Student: The target is a BON domain-containing protein from Halanaerobiaceae, and the binder is a minibinder.
Target sequence: MKTKKTDSIKNLQEKIDRDRNIGSYGIKVEEAAGDIIVTGIVDTLDELKYTENLLNALTANKKIEMAVSVSTDGAVTDDDSLLEVAEEIADNPELKDKINIRVNKGKVHLSGQVDQRELKEEAENTAAKARGVIAVENQIKVGTNARNEGVDDIFHSQVRNDEEE
Starting binder: SEKEKKVIKELKELVENHREFLKEQLEKLKKVRKKIIKKAKAGEYDRAFYVLLGKEPRILNKIGRQTVHFLRLVIETLAKLKQ

Predicted structure:
Amino acid sequence: MKTKKTDSIKNLQEKIDRDRNIGSYGIKVEEAAGDIIVTGIVDTLDELKYTENLLNALTANKKIEMAVSVSTDGAVTDDDSLLEVAEEIADNPELKDKINIRVNKGKVHLSGQVDQRELKEEAENTAAKARGVIAVENQIKVGTNARNEGVDDIFHSQVRNDEEE
Amino acid sequence: SEKEKKVIKELKELVENHREFLKEQLEKLKKVRKKIIKKAKAGEYDRAFYVLLGKEPRILNKIGRQTVHFLRLVIETLAKLKQ
């Protein structure tokens, strides 16, 4: 644009370029039809999520169209990704031996049982940092007893709102 | 001048951001190297090789790429004073 991008888009591009985690990727920000369009290639799913979170924090109520993708380096196989995720999970004593991992075409499937929601989230974040991972499907169960989850579902409508209403 | 003060402020921010980045990456390297040594001492040589070949080069490559990017930003920022 001859008059340059709007001041808000110019500032956004500068903040991305200066970000110490993703600035070196050459991610580009443009405005089209009132939307913010972001293009680029990053190395991991974790970096893609980081980029999206950064942009959402900086753009205040504008819609963002993310055209940033994770690099698909053909040298990284599903077995390579599986091994990396498995090693990192095994190194965390709170996750060790609790998580089942499968990888198919860069999609990591997590299952198993943990006691805390934070541990389920940590397992997903660990998988997102591995090379070759483009998506994580997190089916880890949370709770002190996963078999009780079905019973709780049955009782939901019977228990709620006795106090409120 | 106000222009010079603004450019110097930008340079200070670039340097501090890069210093923090290096600090974070060196700490990651320290942890990776401790893990390599731990697995080697436990006789888990294949796993030690996996950590070495899988993790250390990625950290080193990120340091190199970001440092080149940092230098480009410094050059561009200093060029503002020549205009």
């Amino acid at each position: 644009m001859k008059t340059k991008k709007t001041d808000s888009i110019k500032n956004l591009q500068e903040k991305i370029d200066r970000d110490r985690n993703i600035g070196s990727y050459g991610i580009k920000v443009e405005e089209a039809a009132g939307d913010i369009i972001v293009t680029g290639i990053v190395d991991t799913l974790d970096e893609l999520k980081y980029t999206e979170n950064l942009l959402n924090a900086l753009t205040a109520n504008k819609k963002i169209e993310m055209a940033v993708s994770v690099s698909t380096d053909g040298a990284v196989t599903d077995d390579d990704s599986l091994l990396e995720v498995a090693e990192e999970i095994a190194d965390n004593p709170e996750l060790k031996d609790k998580i089942n991992i499968r990888v198919n075409k860069g999609k990591v499937h997590l299952s198993g049982q943990v006691d805390q929601r934070e541990l389920k989230e940590e397992a997903e974040n660990t998988a997102a940092k591995a090379r070759g991972v483009i998506a994580v499907e997190n089916q880890i169960k949370v709770g002190t007893n996963a078999r009780n989850e079905g019973v709780d579902d049955i009782f939901h409508s019977q228990v709620r709102n006795d106090e409120e209403e | 001048s106000e222009k010079e003060k603004k450019v110097i402020k930008e340079l200070k921010e670039l340097v501090e951001n890069h210093r923090e980045f290096l600090k974070e990456q060196l700490e990651k390297l320290k942890k990776v190297r401790k893990k390599i040594i731990k697995k080697a001492k436990a006789g888990e040589y294949d796993r030690a090789f996996y950590v070495l070949l899988g993790k250390e080069p990625r950290i080193l490559n990120k340091i190199g790429r970001q440092t080149v990017h940092f230098l480009r930003l410094v050059i561009e920022t200093l060029a503002k004073l020549k205009q």
Structures and verdicts alike are computed: each reports how a prediction model sees the interface, and nothing here was measured in a lab.

Student: First edit: L73->R. Binder L73, on helix 2, lightly touches the target's D17 and R18. Is the variant a gain or a loss for binding?

Tutor: A loss, by the prediction, so the incumbent stays. R73 has no position the model is sure of. One possible reason is that the edit swaps a nonpolar side chain for a positive charge near the target's R18, which is also positive.

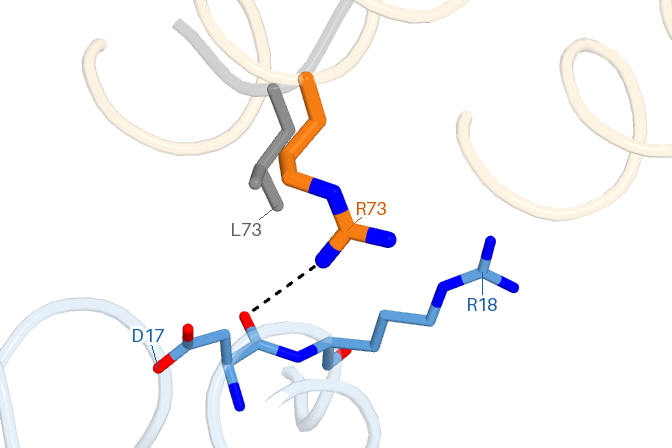
L73->R on the binder, with target residues D17 and R18; the old side chain is gray, the new one orange and the target's residues blue. The close-ups each come from a single predicted structure, whose polar contacts are dashed; the description keeps to bonds found in a majority of the models.

Student: Next, Y50->K on helix 2. The tyrosine's side chain hydrogen-bonds to the backbone of the target's D80 and packs against L83 and E84. Is this a favourable change?

Tutor: Neutral, as predicted, and the incumbent stays. K50 makes only light contact with D80 and L83. Lysine gives up the aromatic packing, but its positive charge sits near acidic D80, which may compensate.

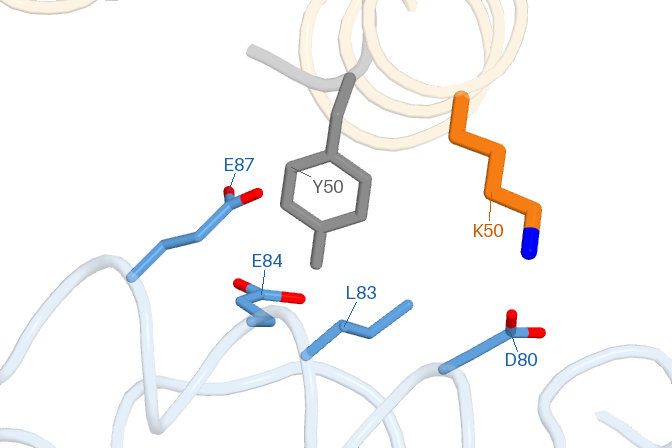
Y50->K on the binder, with target residues D80, L83, E84 and E87.

Student: Now a pair on helix 1, E20->D and E24->D. E24 forms a salt bridge with the target's R20, while E20 only grazes it. Does the pair undermine what the incumbent does well?

Tutor: No, it is expected to keep pace, without replacing the incumbent. Both aspartates now form salt bridges with R20, though binder R65 loses its packing on the target's Y25. Since aspartate carries the same charge as glutamate, a similar result is unsurprising.

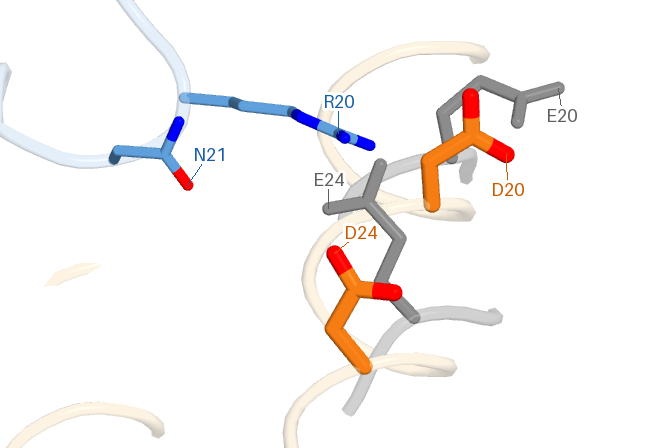
E20->D and E24->D on the binder, with target residues R20 and N21.

Student: What about E10->Q? Binder E10, on helix 1, sits close to the target's E14, negative beside negative. Gain or loss?

Tutor: Neither; the model calls it a wash, and the incumbent stays. Q10 removes the like charge but finds no steady contact of its own. The clash was probably too minor to matter much.

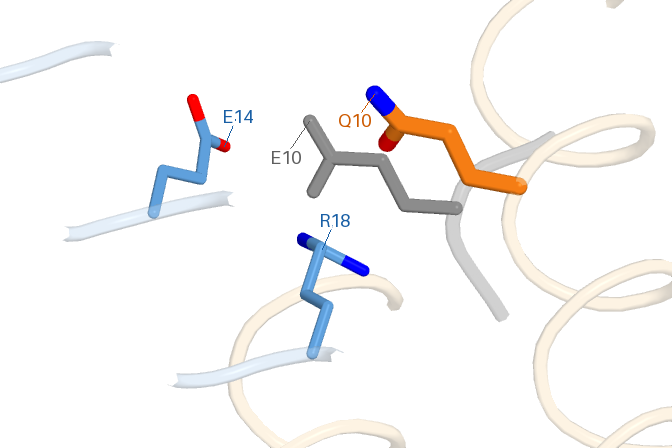
E10->Q on the binder, with target residues E14 and R18.

Student: Another pair on helix 2: Y50->T and R58->W. Y50 has the contacts we discussed. R58 forms a salt bridge with the target's E84 and packs on R131, whose charge matches its own. Favourable?

Tutor: Neutral again in the prediction; the incumbent stays. T50 packs on L83, W58 packs on D43 and R131, and binder E20 now packs on the target's R20. The edits came together, so a benefit from one could be hiding a cost from the other.

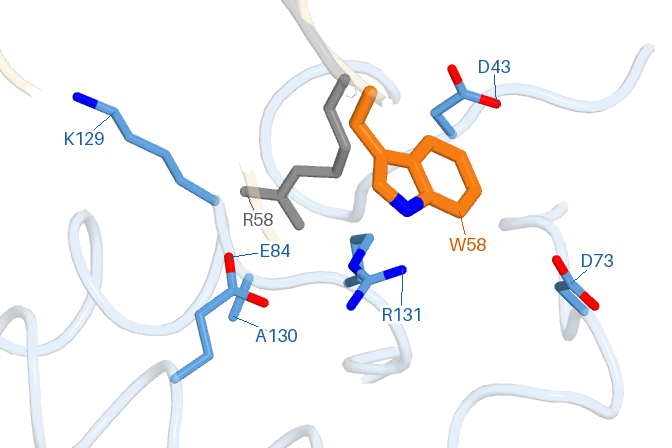
R58->W on the binder, with target residues D43, D73, E84, K129, A130 and R131.

Student: Take R58->F alone, then. The arginine's contacts are the same: the salt bridge with E84, and R131 close by. Does this undermine the incumbent or build on it?

Tutor: It builds on it: the variant is predicted to bind better and becomes the new incumbent. F58 packs on the target's D43, T44 and R131. Elsewhere, binder K62 gains a hydrogen bond to Y25 and a salt bridge with D43, E20 packs on R20, and Q66 loses its hydrogen bond to S24. A likely reason is that an uncharged aromatic ring can lie against R131 without repelling it. Tryptophan could do that too, but it was tried only alongside Y50->T, so the two rings can't be compared fairly.

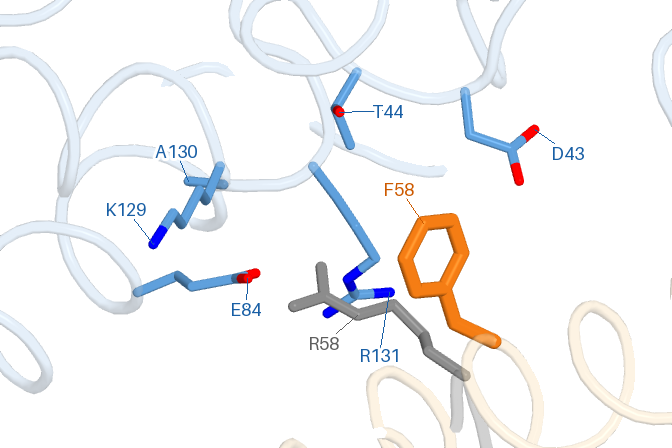
R58->F on the binder, with target residues D43, T44, E84, K129, A130 and R131.

Student: From this new incumbent, E20->L. E20 now packs on the target's R20. Gain or loss?

Tutor: Seemingly neither, so the incumbent stays. L20 packs on R20 as well. Leucine loses the negative charge but keeps the contact, which may be why the predicted binding holds.

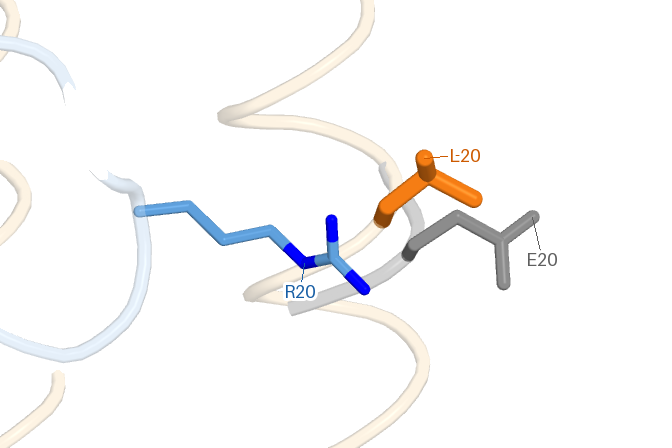
E20->L on the binder, with target residue R20.

Student: L52->H, on helix 2. L52 has no steady contact with the target. Is histidine favourable there?

Tutor: Yes, favourable by the prediction, and this variant becomes the incumbent. H52 hydrogen-bonds to the target's E87 and packs on it. Nearby, binder R47 trades its salt bridge with E87 for one with D80 plus a hydrogen bond to T77, and V51 packs on D80. K35 loses its salt bridge with E88, and E10 is no longer close to E14. The likely reason is that a polar side chain suits acidic E87 better than leucine does.

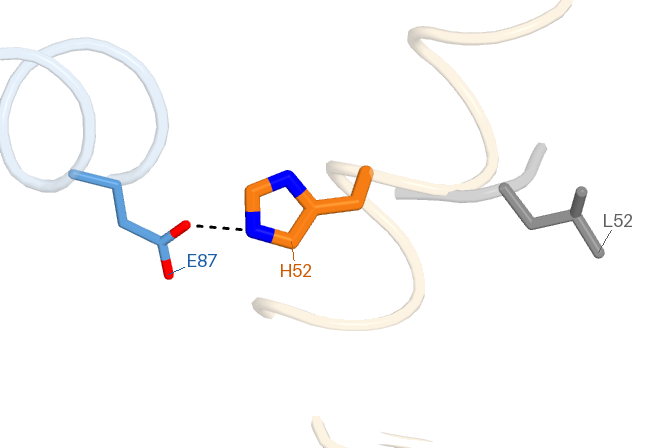
L52->H, with the old binder laid onto the new pose, and target residue E87.

Student: Next pair: E27->P on helix 1, where E27 has no steady contact, and A48->L on helix 2, where A48 packs on the target's L83. Does this undermine the incumbent?

Tutor: No, it is predicted to improve on it, and the pair is carried forward. P27 still touches nothing steadily, while L48 packs on E87. Binder K35 also packs on E87, F58 picks up T44, and E24 loses its salt bridge with R20. Leucine's larger side chain probably offers more surface for packing, but the proline came with it, so the credit can't be assigned.

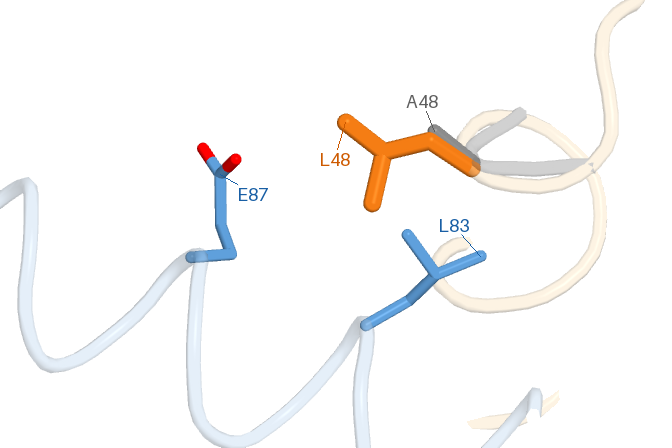
A48->L on the binder, with target residues L83 and E87.

Student: E10->L with E20->L, both on helix 1. E10 now grazes the target's R18, and E20 packs on R20. Gain or loss?

Tutor: A large loss, as modelled; the incumbent stays. Neither leucine has a confident position. The pair removes two negative charges near two arginines, which may hurt. E20->L alone was a wash, but in an earlier incumbent, so the blame could lie with E10->L, the combination or the changed background.

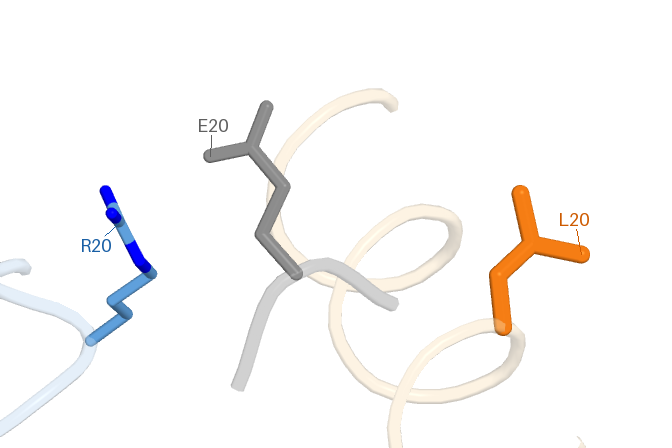
E20->L, with the variant laid onto the earlier design's pose, and target residue R20.

Student: V51->N and K62->R, both on helix 2. V51 packs on the target's D80, L83 and E84, and its backbone hydrogen-bonds to R131. K62 hydrogen-bonds to Y25 and forms salt bridges with D43 and E47. Favourable?

Tutor: Unfavourable, according to the prediction, so the incumbent stays. N51 gains side-chain hydrogen bonds to R131 and to the backbone of D80, and keeps its own backbone bond to R131, but the packing is gone. R62 keeps only E47. Binder E10 gains a salt bridge with R18, R65 packs on S24, and H52 swaps its packing on E87 for a hydrogen bond. Lost nonpolar packing at 51 may explain the result, though K62->R could share the blame.

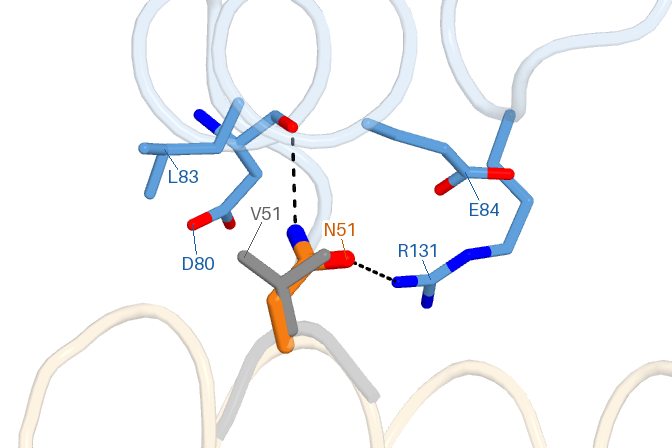
V51->N on the binder, with target residues D80, L83, E84 and R131.

Student: K12->R, on helix 1, where the lysine has no steady contact. Does it undermine the incumbent?

Tutor: No, it should keep pace, and the incumbent stays. R12 has no steady contact either, and the charge is unchanged.

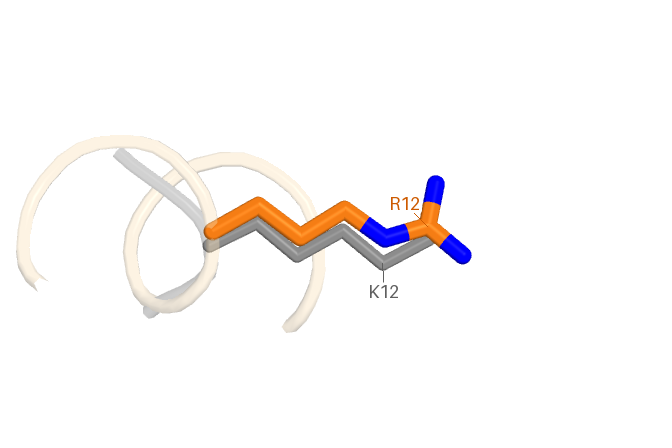
K12->R on the binder, with no target residue close enough to be drawn.

Student: V15->G on helix 1, together with F58->R. V15 has no steady contact; F58 packs on the target's D43, T44 and R131. Gain or loss?

Tutor: Seemingly a loss; the incumbent stays. R58 regains its salt bridge with E84 and packs on R131, but like charges are close again. The backbones of binder V51 and G54 lose their hydrogen bonds to R131, and K62 loses its bond to Y25. In return, R65 hydrogen-bonds to Y25 and packs on it, and E10 forms a salt bridge with R18. Repulsion at R131 is a plausible cause, but this pair can't separate it from the glycine.

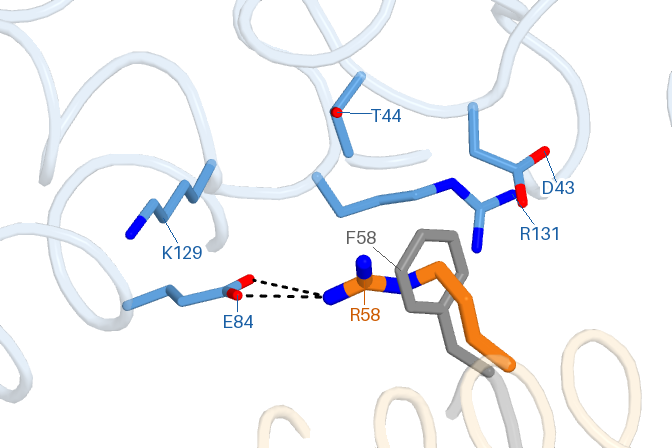
F58->R on the binder, with target residues D43, T44, E84, K129 and R131.

Student: Then F58->R on its own, with the same phenylalanine contacts at stake. Favourable?

Tutor: No, unfavourable in the prediction too, and the incumbent stays. This time R58 hydrogen-bonds to the backbone of D43 and packs on R131, again with like charges close. V51's backbone bond to R131 disappears, as do K62's contacts with Y25 and D43, while R65 gains a hydrogen bond to Y25. So arginine at 58 is enough for a predicted loss without the glycine, and repulsion from R131 remains the likely reason.

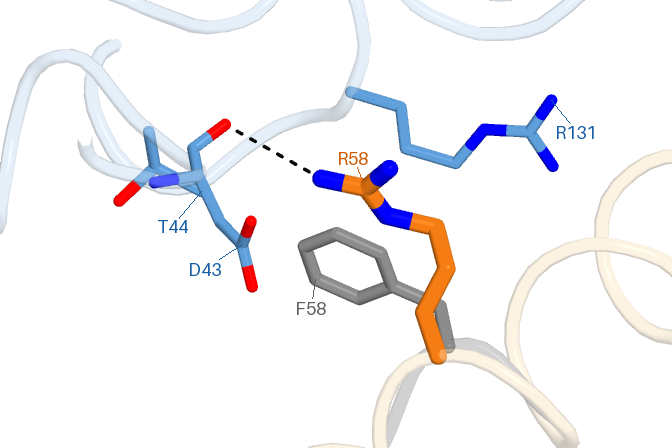
F58->R on the binder, with target residues D43, T44 and R131.

Student: R47->K and R65->M, both on helix 2. R47 hydrogen-bonds to the target's T77, forms a salt bridge with D80 and packs on L83; R65 forms a salt bridge with D43. Does the pair undermine the incumbent?

Tutor: Yes, badly, by the model's reckoning, and the incumbent stays. Neither new side chain has a confident position. Methionine can't form a salt bridge with D43, which may matter, but the pair doesn't show which edit does the harm.

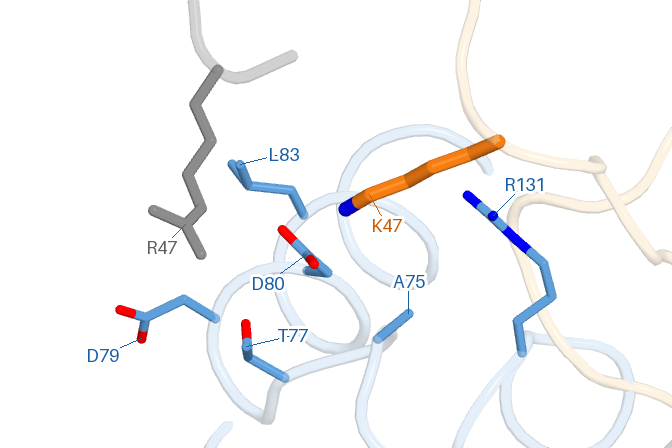
R47->K, with the variant laid onto the earlier design's pose, and target residues A75, T77, D79, D80, L83 and R131.

Student: And R47->S alone, giving up those same contacts with T77, D80 and L83. Gain or loss?

Tutor: Seemingly neither, so the incumbent stays. S47 only brushes L83, binder F21 loses its packing on R20, and H52 hydrogen-bonds to E87 instead of packing on it. The contacts don't explain why so little changes, but R47's own appear dispensable.

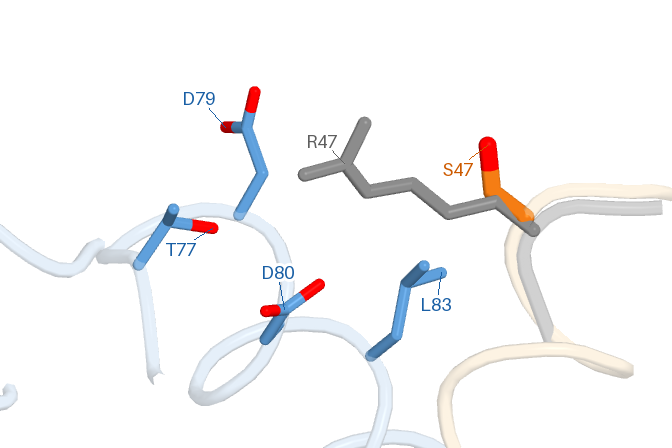
R47->S on the binder, with target residues T77, D79, D80 and L83.

Student: So which design is the overall best?

Tutor: The one carrying R58->F, L52->H, E27->P and A48->L, predicted to be far better than the start.
Final binder: SEKEKKVIKELKELVENHREFLKEQLPKLKKVRKKIIKKAKAGEYDRLFYVHLGKEPFILNKIGRQTVHFLRLVIETLAKLKQ

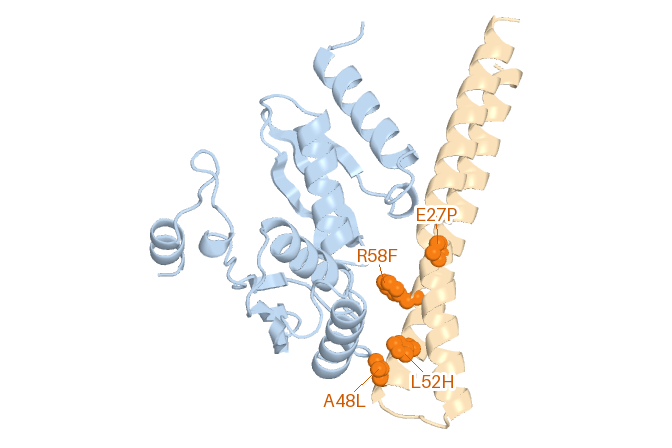
The whole final complex, with the target pale blue, the binder pale orange and the side chains that differ from the start as orange spheres.

Student: What does this target want from a binder?

Tutor: The predictions favor a helix 2 that matches each patch of the target. At 58, beside R131, they favor phenylalanine and disfavor arginine. At 52, facing E87, they favor a polar histidine over leucine. Leucine at 48 also looks good against E87, though it was tested only with E27->P. At 51, a nonpolar valine packing on D80, L83 and E84 seems preferable to asparagine, and lysine at 62 suits D43 and E47; those two were changed together, so both lessons are tentative. Keeping the positive charge at 65, near D43, is prudent but not separately tested.

Near the target's R18 and R20, avoid arginine at 73, and don't strip the acids at 10 and 20 together. Positions 12 and 47 look tolerant, as 50 did in the starting design. Lysines 31, 35 and 55 form salt bridges with the acidic stretch from E84 to D91; they were never varied, so keeping them is a sensible default rather than a tested rule.